Side-chain swaps in a nanobody designed against Maribacter chorismate mutase

Target, chorismate mutase from Maribacter: MQTEAVYSSDLTFNLEIWKRELKFHLSELDMFQKKLEEIAGREDNGQSSLDLENFQNRILIERDAIGKLLHRCRAKLGNLHSADHYKNIDGQVQYEKRPLYDDLKHYIKLHYDFKEDIMEFFLKWL

Starting nanobody: QVQLVESGGGLVQAGGSLRLSCAASGSISSLAEMGWYRQAPGKQRELVAAITGDGRTIYADSVKGRFTLSRDNAKNTVYLQMNSLKPEDTAVYYCNVDYAEEYWGQGTQVTVSS

Co-folded model of the target and the binder:
């Protein structure tokens, strides 16, 4: 474990950006899920039912991953808010920089790959 | 639209207990985090406790062991059991739901007298 002293205001900024990124991806998954449900309701979706199940499972996996990452962000933000920030004192805290960020980067790549795949699938239904 | 209805606040003596509830109306994901923040006069709003739909919890260090958060997914409701209350727990307590979008209640006053 490698921690470094960082300004709490800098850590707060980064955690808020990471949280914002994750919430945007949730909104994209909601849009994709809604469209998948629309397609699943069509009577001519026979050959696509395995693809539909696959994409719906990938959405469930991503939502779980995002939820865990958001929980980690909220936990760290909660710890920072326990410090007395209302006095505008920007102290330093010990923070382990890489684990959460590395997991976030890994997720972002998976989400991008998923978007490419599902958008190709949606083209099939134009 | 999601509306959050808080209840259970009030005045209590130190060492006492209160139970807050927050019911969400409208559609929310079972994976959304629901919880409570509080804001005392002159302080920033701070996390008190949050719980996911699968039961993972976060507690502020200042409330661990005294407060218990639980969630009823069928009712989209969270409960905050507050035991061993201290005057420093005095604040407006806000319900929060956070997933793709974030929603806040209007707040309920908790006052702990010495």
């Amino acid at each position: 474990m490698q921690t470094e002293a960082v300004y709490s205001s800098d850590l707060t900024f980064n955690l808020e950006i990471w949280k914002r990124e994750l919430k945007f991806h949730l909104s994209e998954l909601d849009m994709f899920q809604k469209k998948l449900e629309e397609i699943a309701g069509r009577e001519d979706n026979g050959q696509s039912s395995l693809d539909l199940e696959n994409f719906q499972n990938r959405i469930l996996i991503e939502r779980d991953a995002i939820g865990k990452l958001l929980h980690r962000c909220r936990a760290k933000l909660g710890n920072l808010h326990s410090a007395d920030h209302y006095k505008n004192i920007d102290g330093q805290v010990q923070y382990e920089k890489r684990p959460l960020y590395d997991d976030l980067k890994h997720y972002i790549k998976l989400h991008y790959d998923f978007k490419e795949d599902i958008m190709e699938f949606f083209l099939k239904w134009l | 639209q999601v509306q959050l209805v808080e209840s259970g606040g009030g005045l209590v003596q130190a060492g006492g207990s209160l139970r807050l509830s927050c019911a969400a109306s409208g559609s929310i994901s079972s994976l959304a985090e629901m919880g409570w923040y509080r804001q005392a006069p002159g302080k920033q709003r701070e996390l008190v406790a949050a719980i996911t739909g699968d039961g993972r919890t976060i507690y502020a260090d200042s409330v661990k062991g005294r407060f218990t958060l639980s969630r009823d997914n069928a009712k989209n409701t969270v409960y905050l059991q507050m035991n061993s209350l201290k005057p420093e727990d005095t604040a407006v307590y806000y319900c929060n739901v956070d997933y793709a979008e974030e929603y806040w209640g209007q707040g309920t006053q908790v006052t702990v007298s010495s």

The site lay on target helices rich in basic residues, including Lys19, Lys23, Arg63, Lys68 and Arg74, alongside His71 and the nonpolar Leu26 and Ala75. All structures and binding outcomes described here were computed, not measured. Each variant was compared with the parent sequence, meaning the best design up to that point. Swaps always refer to the nanobody, which is numbered sequentially rather than by an antibody scheme.

The first variant combined p.Arg56Glu in CDR2 with p.Asp98Ser in CDR3. Arg56 had rested against target Lys68, while Asp98 formed salt bridges with target Lys19, Lys23 and Arg74. Following these swaps, the target was predicted to be bound less well. No reliable complex emerged. Losing the salt bridges was a plausible cause, although the swaps were not tested separately.

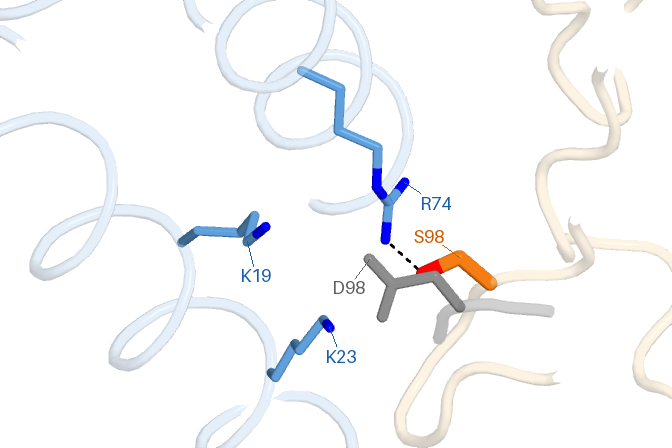
The p.Asp98Ser swap, with the old side chain in gray, the new one in orange and target Lys19, Lys23 and Arg74 in blue. Here and below, any dashes link polar atoms that lie close in one sampled model; a bond that most other predictions lack is treated as absent in the text.

Next came p.Glu33Ile in CDR1 and p.Tyr99Gly in CDR3. Glu33 had hydrogen-bonded to target His71 and paired with target Arg74; Tyr99 lay against target Leu26 and hydrogen-bonded to target Arg63. The swaps rendered the nanobody a weaker predicted binder. Its placement became uncertain, perhaps because isoleucine could not replace the polar contacts and glycine offered no side chain.

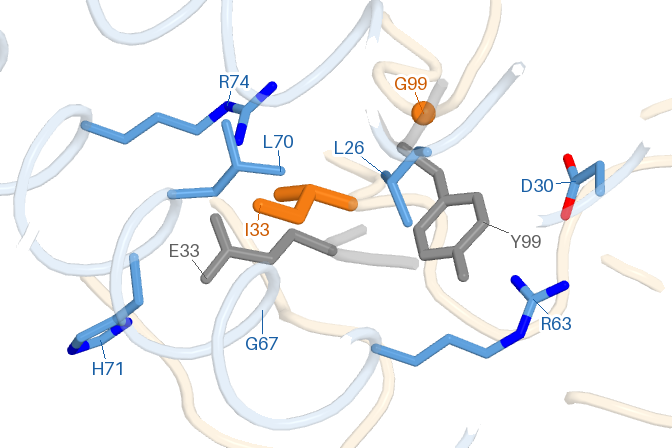
The p.Glu33Ile and p.Tyr99Gly swaps beside target Leu26, Arg63, His71 and Arg74.

Another variant carried p.Leu31Gln, p.Glu33Asp and p.Asn96Gln. Leu31 in CDR1 had touched target Arg63, while Glu33 and the CDR3 residue Asn96 both engaged target Arg74. With these swaps adopted, the nanobody was expected to bind more loosely. No dependable pose was found; changing the lengths of two partners of one arginine may have spoiled their fit.

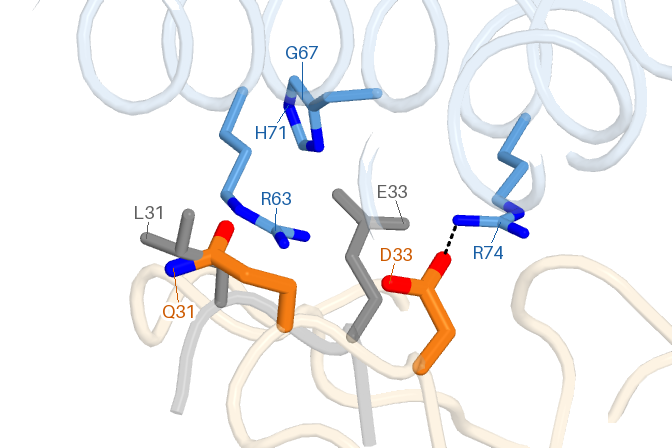
The p.Glu33Asp and p.Leu31Gln swaps near target Arg63, His71 and Arg74.

Pairing p.Glu33Asp with p.Arg56Ser shortened both the acid facing target His71 and Arg74 and the side chain against target Lys68. The target was predicted to be bound about as well as before, and the starting design remained the parent sequence. Asp33 kept the hydrogen bond and salt bridge, suggesting that either acid could serve. Ser56 only grazed target His71, against which nanobody Thr52 now settled.

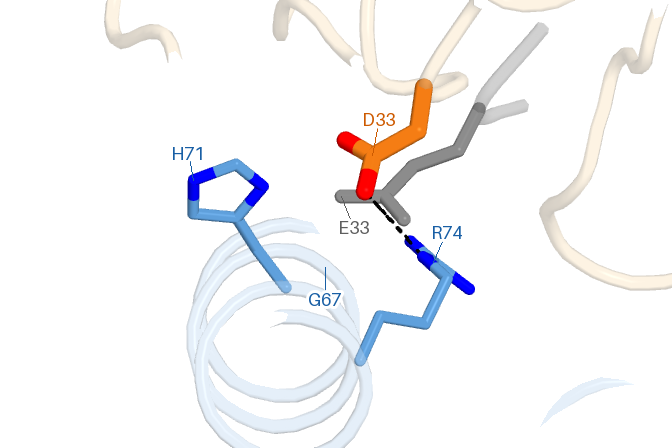
The p.Glu33Asp swap with target Gly67, His71 and Arg74.

The swaps p.Thr52Ser and p.Tyr99Trp altered a CDR2 threonine that brushed target His71 and the tyrosine contacting target Leu26 and Arg63. They made the nanobody a stronger predicted binder, and both entered the parent sequence. Trp99 gave up the hydrogen bond but lay across target Leu26, Arg63 and Gly67, while Ser52 stayed peripheral. The broader ring probably suited the helix surface left open by glycine, though its contribution was not isolated.

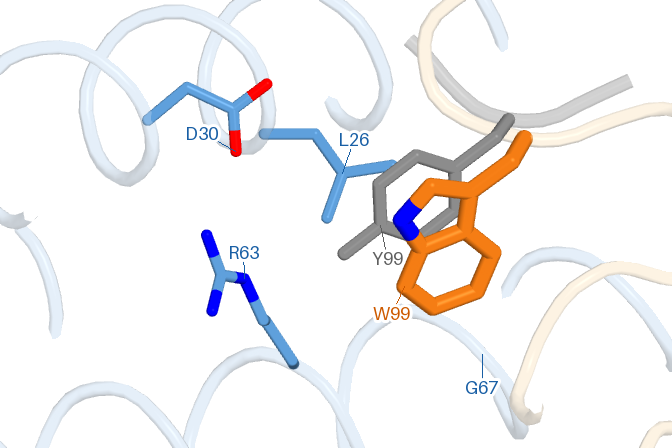
The p.Tyr99Trp swap with target Leu26, Arg63 and Gly67.

The next variant introduced p.Glu33Tyr, p.Arg56Tyr and p.Thr57His. Glu33 had held target His71 and Arg74, Arg56 lay against target Lys68 and His71, and Thr57 skimmed that histidine. Once these swaps were made, modelled binding was far looser. No credible pose remained, plausibly because a bulky, neutral ring had replaced the acid paired with target Arg74.

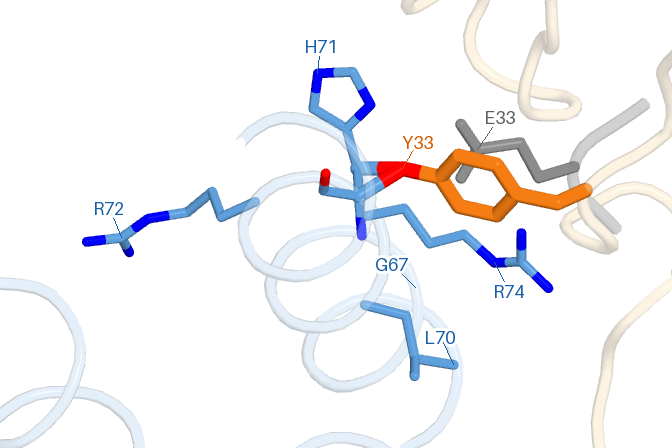
The p.Glu33Tyr swap near target Leu70, His71 and Arg74.

Three adjacent CDR2 positions changed in p.Arg56Pro, p.Thr57Phe and p.Ile58Tyr. All three old residues had bordered target His71, with Ile58 also contacting target Arg74 and Ala75. Following the swaps, the target was predicted to be bound far less well. The complex could not be placed reliably. Proline may have distorted the backbone, or the two rings may have crowded the interface.

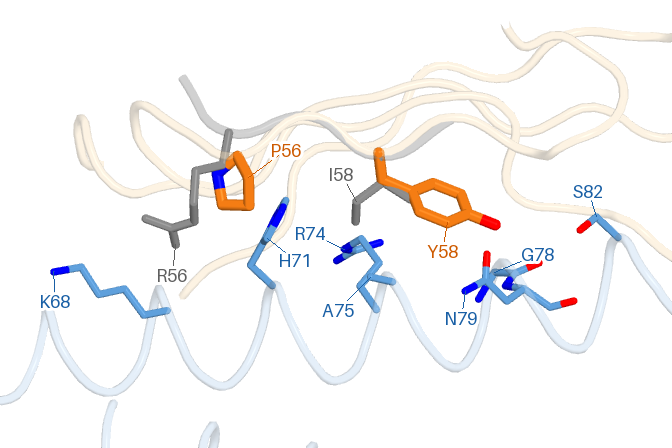
The p.Ile58Tyr and p.Arg56Pro swaps overlaid on the parent's pose, with target Lys68, His71, Arg74 and Ala75.

Of the residues changed by p.Leu31Arg, p.Ala50Val and p.Asn96Gln, only Leu31 had a steady contact in this parent, with target Arg63. The swaps lowered predicted binding strength. Arg31 still lay against that arginine, while Val50 and Gln96 made no lasting contact. Repulsion between the two positive charges was a likely contributor.

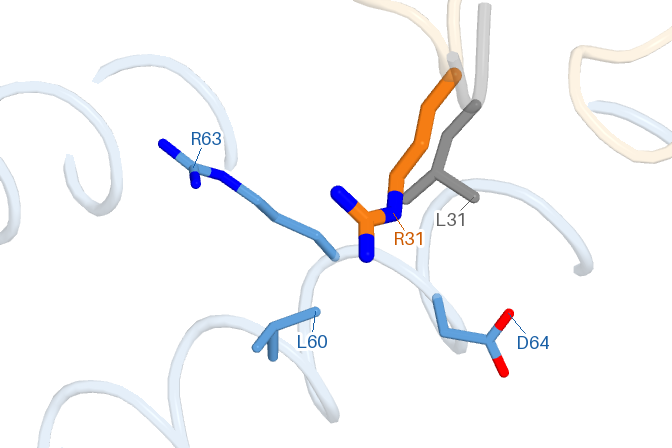
The p.Leu31Arg swap with target Leu60, Arg63 and Asp64.

The pair p.Leu31Phe and p.Asp98Glu enlarged the leucine against target Arg63 and lengthened the acid then bridging target Lys23 and Arg74. With these in place, the nanobody was predicted to bind more tightly, and the variant became the parent sequence. Phe31 covered target Leu60, Arg63 and Asp64, and Glu98 reached target Lys19 as well. Nanobody Leu47 and Ala50 met target Arg74, and nanobody Glu102 paired with target Lys23. Both wider packing and a longer reach into the basic cluster may have helped.

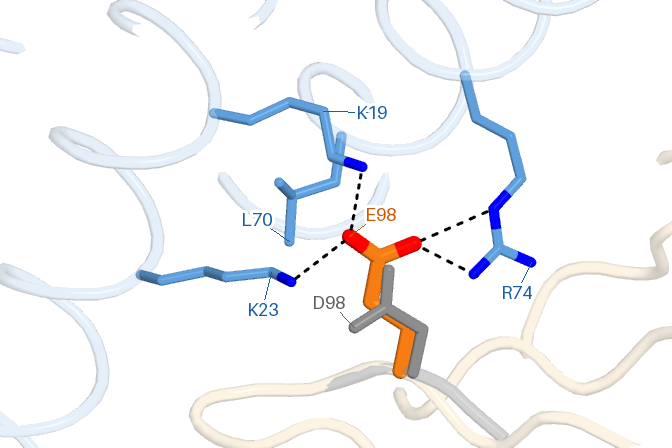
The p.Asp98Glu swap among target Lys19, Lys23 and Arg74.

Then p.Glu33Asp was combined with p.Ile58Tyr, changing two residues that both contacted target His71 and Arg74. The target was predicted to be bound much less well than by the parent sequence. No trustworthy pose resulted. Since Asp33 had been tolerated once before, the tyrosine may have lacked room in these surroundings.

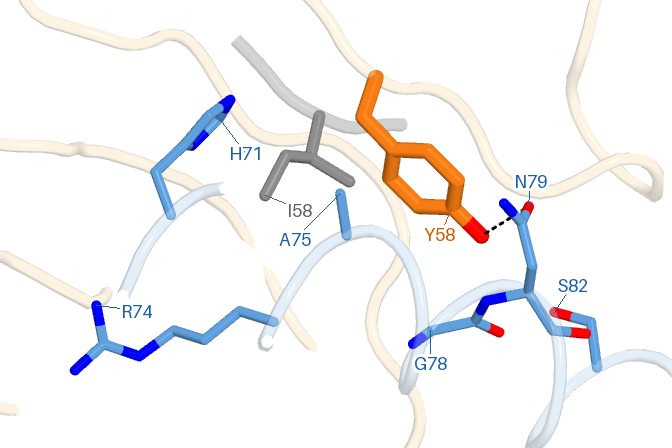
The p.Ile58Tyr swap near target His71, Arg74, Ala75 and Asn79.

The swaps p.Phe31Gln and p.Arg56Tyr replaced the ring over target Leu60, Arg63 and Asp64 and the arginine against target Lys68 and His71. They rendered the nanobody less potent in computed binding. Gln31 scarcely reached its patch, Tyr56 kept only the histidine contact, and nanobody Trp99 lost touch with target Gly67. Reduced packing offered a reasonable explanation.

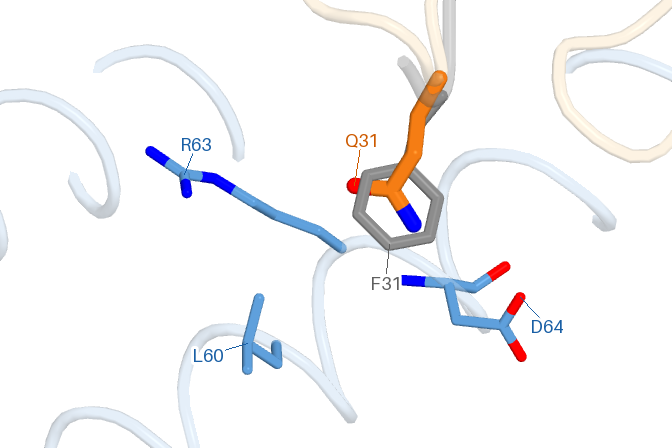
The p.Phe31Gln swap with target Leu60, Arg63 and Asp64.

Another variant joined p.Glu33Asp, p.Arg56Ser and p.Ile58Tyr, at three positions that had all pressed against target His71. Once these were adopted, the nanobody was predicted to bind more tightly, and all three passed into the parent sequence. Asp33 held target His71 and Arg74, while Tyr58 lay on target Ala75 and Gly78 and hydrogen-bonded to target Asn79. Nanobody Tyr37 and Asp54 gained contacts with target Arg74 and Lys68, respectively. Only Ser56 distinguished this variant from the unfavorable Asp33 and Tyr58 pair, so it made the difference in that background. Since it hardly touched the target, removing the long arginine probably let its neighbors settle.

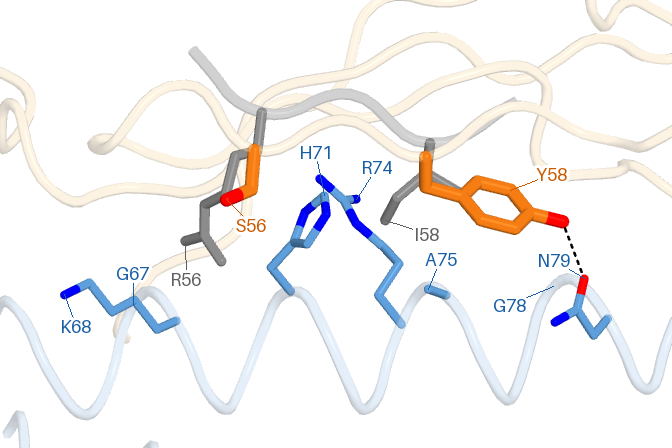
The p.Ile58Tyr and p.Arg56Ser swaps with target Lys68, His71, Ala75, Gly78 and Asn79.

Next, p.Tyr58Asn, p.Trp99Tyr and p.Glu102Asp changed residues contacting target Asn79, Leu26 and Lys23, respectively. The target was expected to be bound about equally well, and the parent sequence was retained. Asn58 kept only target Ala75, Tyr99 contacted target Leu26 and Gly67 and hydrogen-bonded to the backbone of target Arg63, and Asp102 preserved the salt bridge. Enough of the chemistry apparently survived.

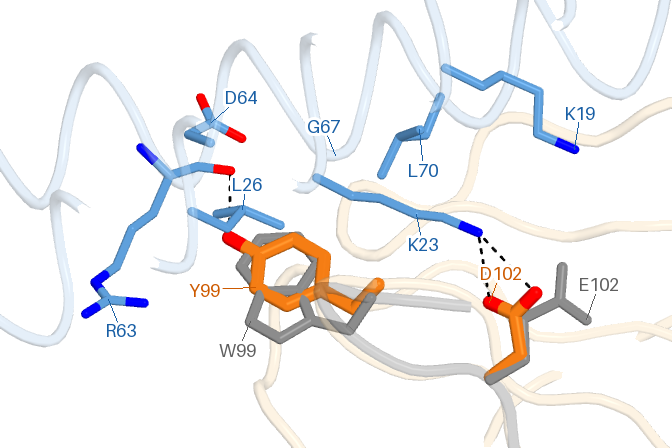
The p.Trp99Tyr and p.Glu102Asp swaps with target Lys23, Leu26, Arg63 and Gly67.

The swaps p.Phe31Asn, p.Gly35Ser and p.Ser52Leu followed. Phe31 had covered target Arg63 and Asp64, Gly35 grazed target Arg74, and Ser52 sat against target His71. Together they made the nanobody a far weaker predicted binder. Its position was unresolved, possibly because the ring was lost while two small residues grew in confined spaces.

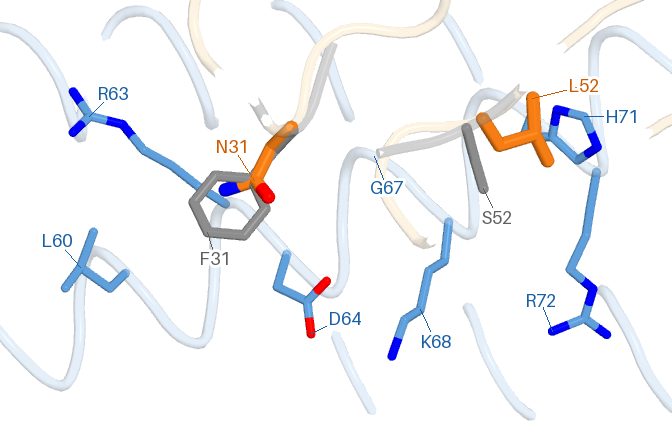
The p.Phe31Asn and p.Ser52Leu swaps overlaid on the parent's pose, with target Arg63, Asp64 and His71.

Two reversions, p.Phe31Leu and p.Ser56Arg, accompanied p.Thr57Ser. Phe31 had rested on target Arg63 and Asp64, whereas the other two residues only brushed target His71. With these swaps, modelled binding became much looser. No reliable pose emerged. Arg56 may again have been incompatible with Asp33 and Tyr58, and losing the ring could have added to the cost.

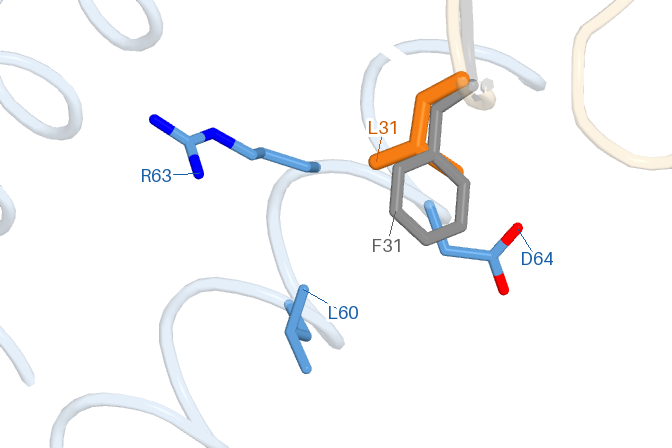
The p.Phe31Leu swap overlaid on the parent's pose, with target Leu60, Arg63 and Asp64.

A further variant carried p.Asp54Tyr, p.Tyr58Met and p.Glu98Trp. Asp54 had touched target Lys68, Tyr58 bonded to target Asn79, and Glu98 bridged target Lys19, Lys23 and Arg74. Following these swaps, the target was predicted to be bound far less well. No convincing complex formed, most plausibly because a large neutral ring had replaced the acid in the basic cluster.

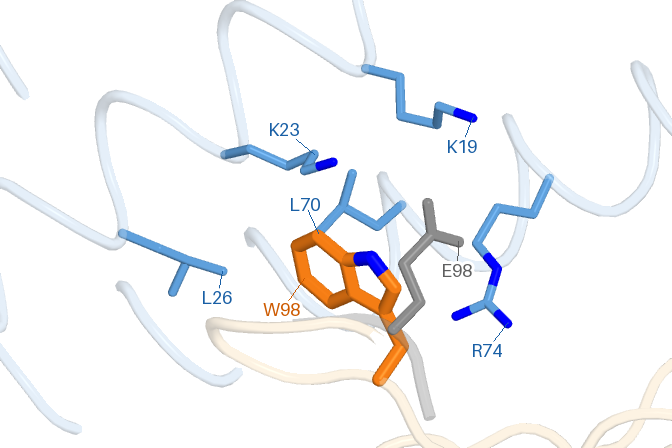
The p.Glu98Trp swap among target Lys19, Lys23 and Arg74.

The pair p.Phe31Leu and p.Asn96Ser replaced the ring on target Arg63 and Asp64 and an amide hydrogen-bonded to target Arg74. It rendered the nanobody much less potent in predicted binding. Without a dependable pose, the contacts could not explain so large a drop. Leucine had served in earlier parents, so either Asn96 mattered here or this background may have relied more on phenylalanine.

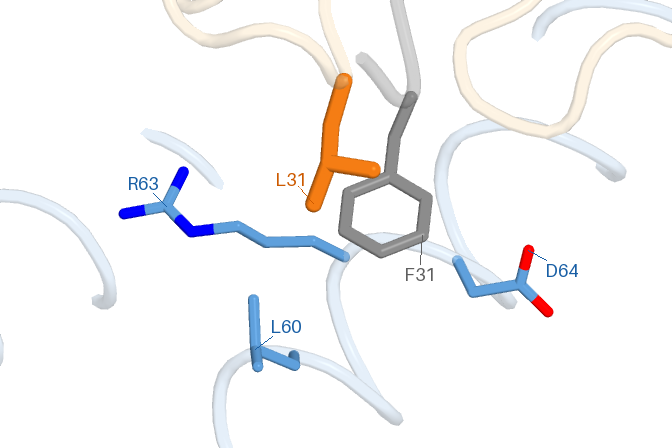
The p.Phe31Leu swap beside target Leu60, Arg63 and Asp64.

The best design overall carried p.Leu31Phe, p.Glu33Asp, p.Thr52Ser, p.Arg56Ser, p.Ile58Tyr, p.Asp98Glu and p.Tyr99Trp. It was predicted to bind far better than the starting nanobody, with moderate confidence in the modelled interface.

Final nanobody: QVQLVESGGGLVQAGGSLRLSCAASGSISSFADMGWYRQAPGKQRELVAAISGDGSTYYADSVKGRFTLSRDNAKNTVYLQMNSLKPEDTAVYYCNVEWAEEYWGQGTQVTVSS

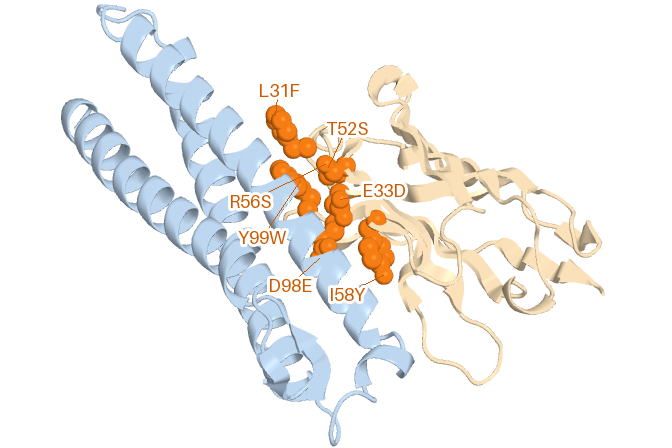
The whole final complex, with the target in pale blue, the nanobody in pale orange and side chains that differ from the start as orange spheres.

The predictions favored a binder that met this target's positive charges with acids: glutamate at 98 for target Lys19, Lys23 and Arg74, an acid at 33 for target His71 and Arg74, and another at 102 for target Lys23. Nanobody Asn96 and the framework residues Tyr37 and Leu47 further enclosed target Arg74. Around this polar center, they favored aromatic packing, with phenylalanine at 31 over target Arg63 and tryptophan or tyrosine at 99 over target Leu26 and Gly67. Tyrosine at 58 was favored only alongside serine at 56. Variants that removed the acid at 33 or 98, put a polar or positive residue at 31, or placed a bulky one at 52 were all disfavored, although each of those swaps was tested in company with others.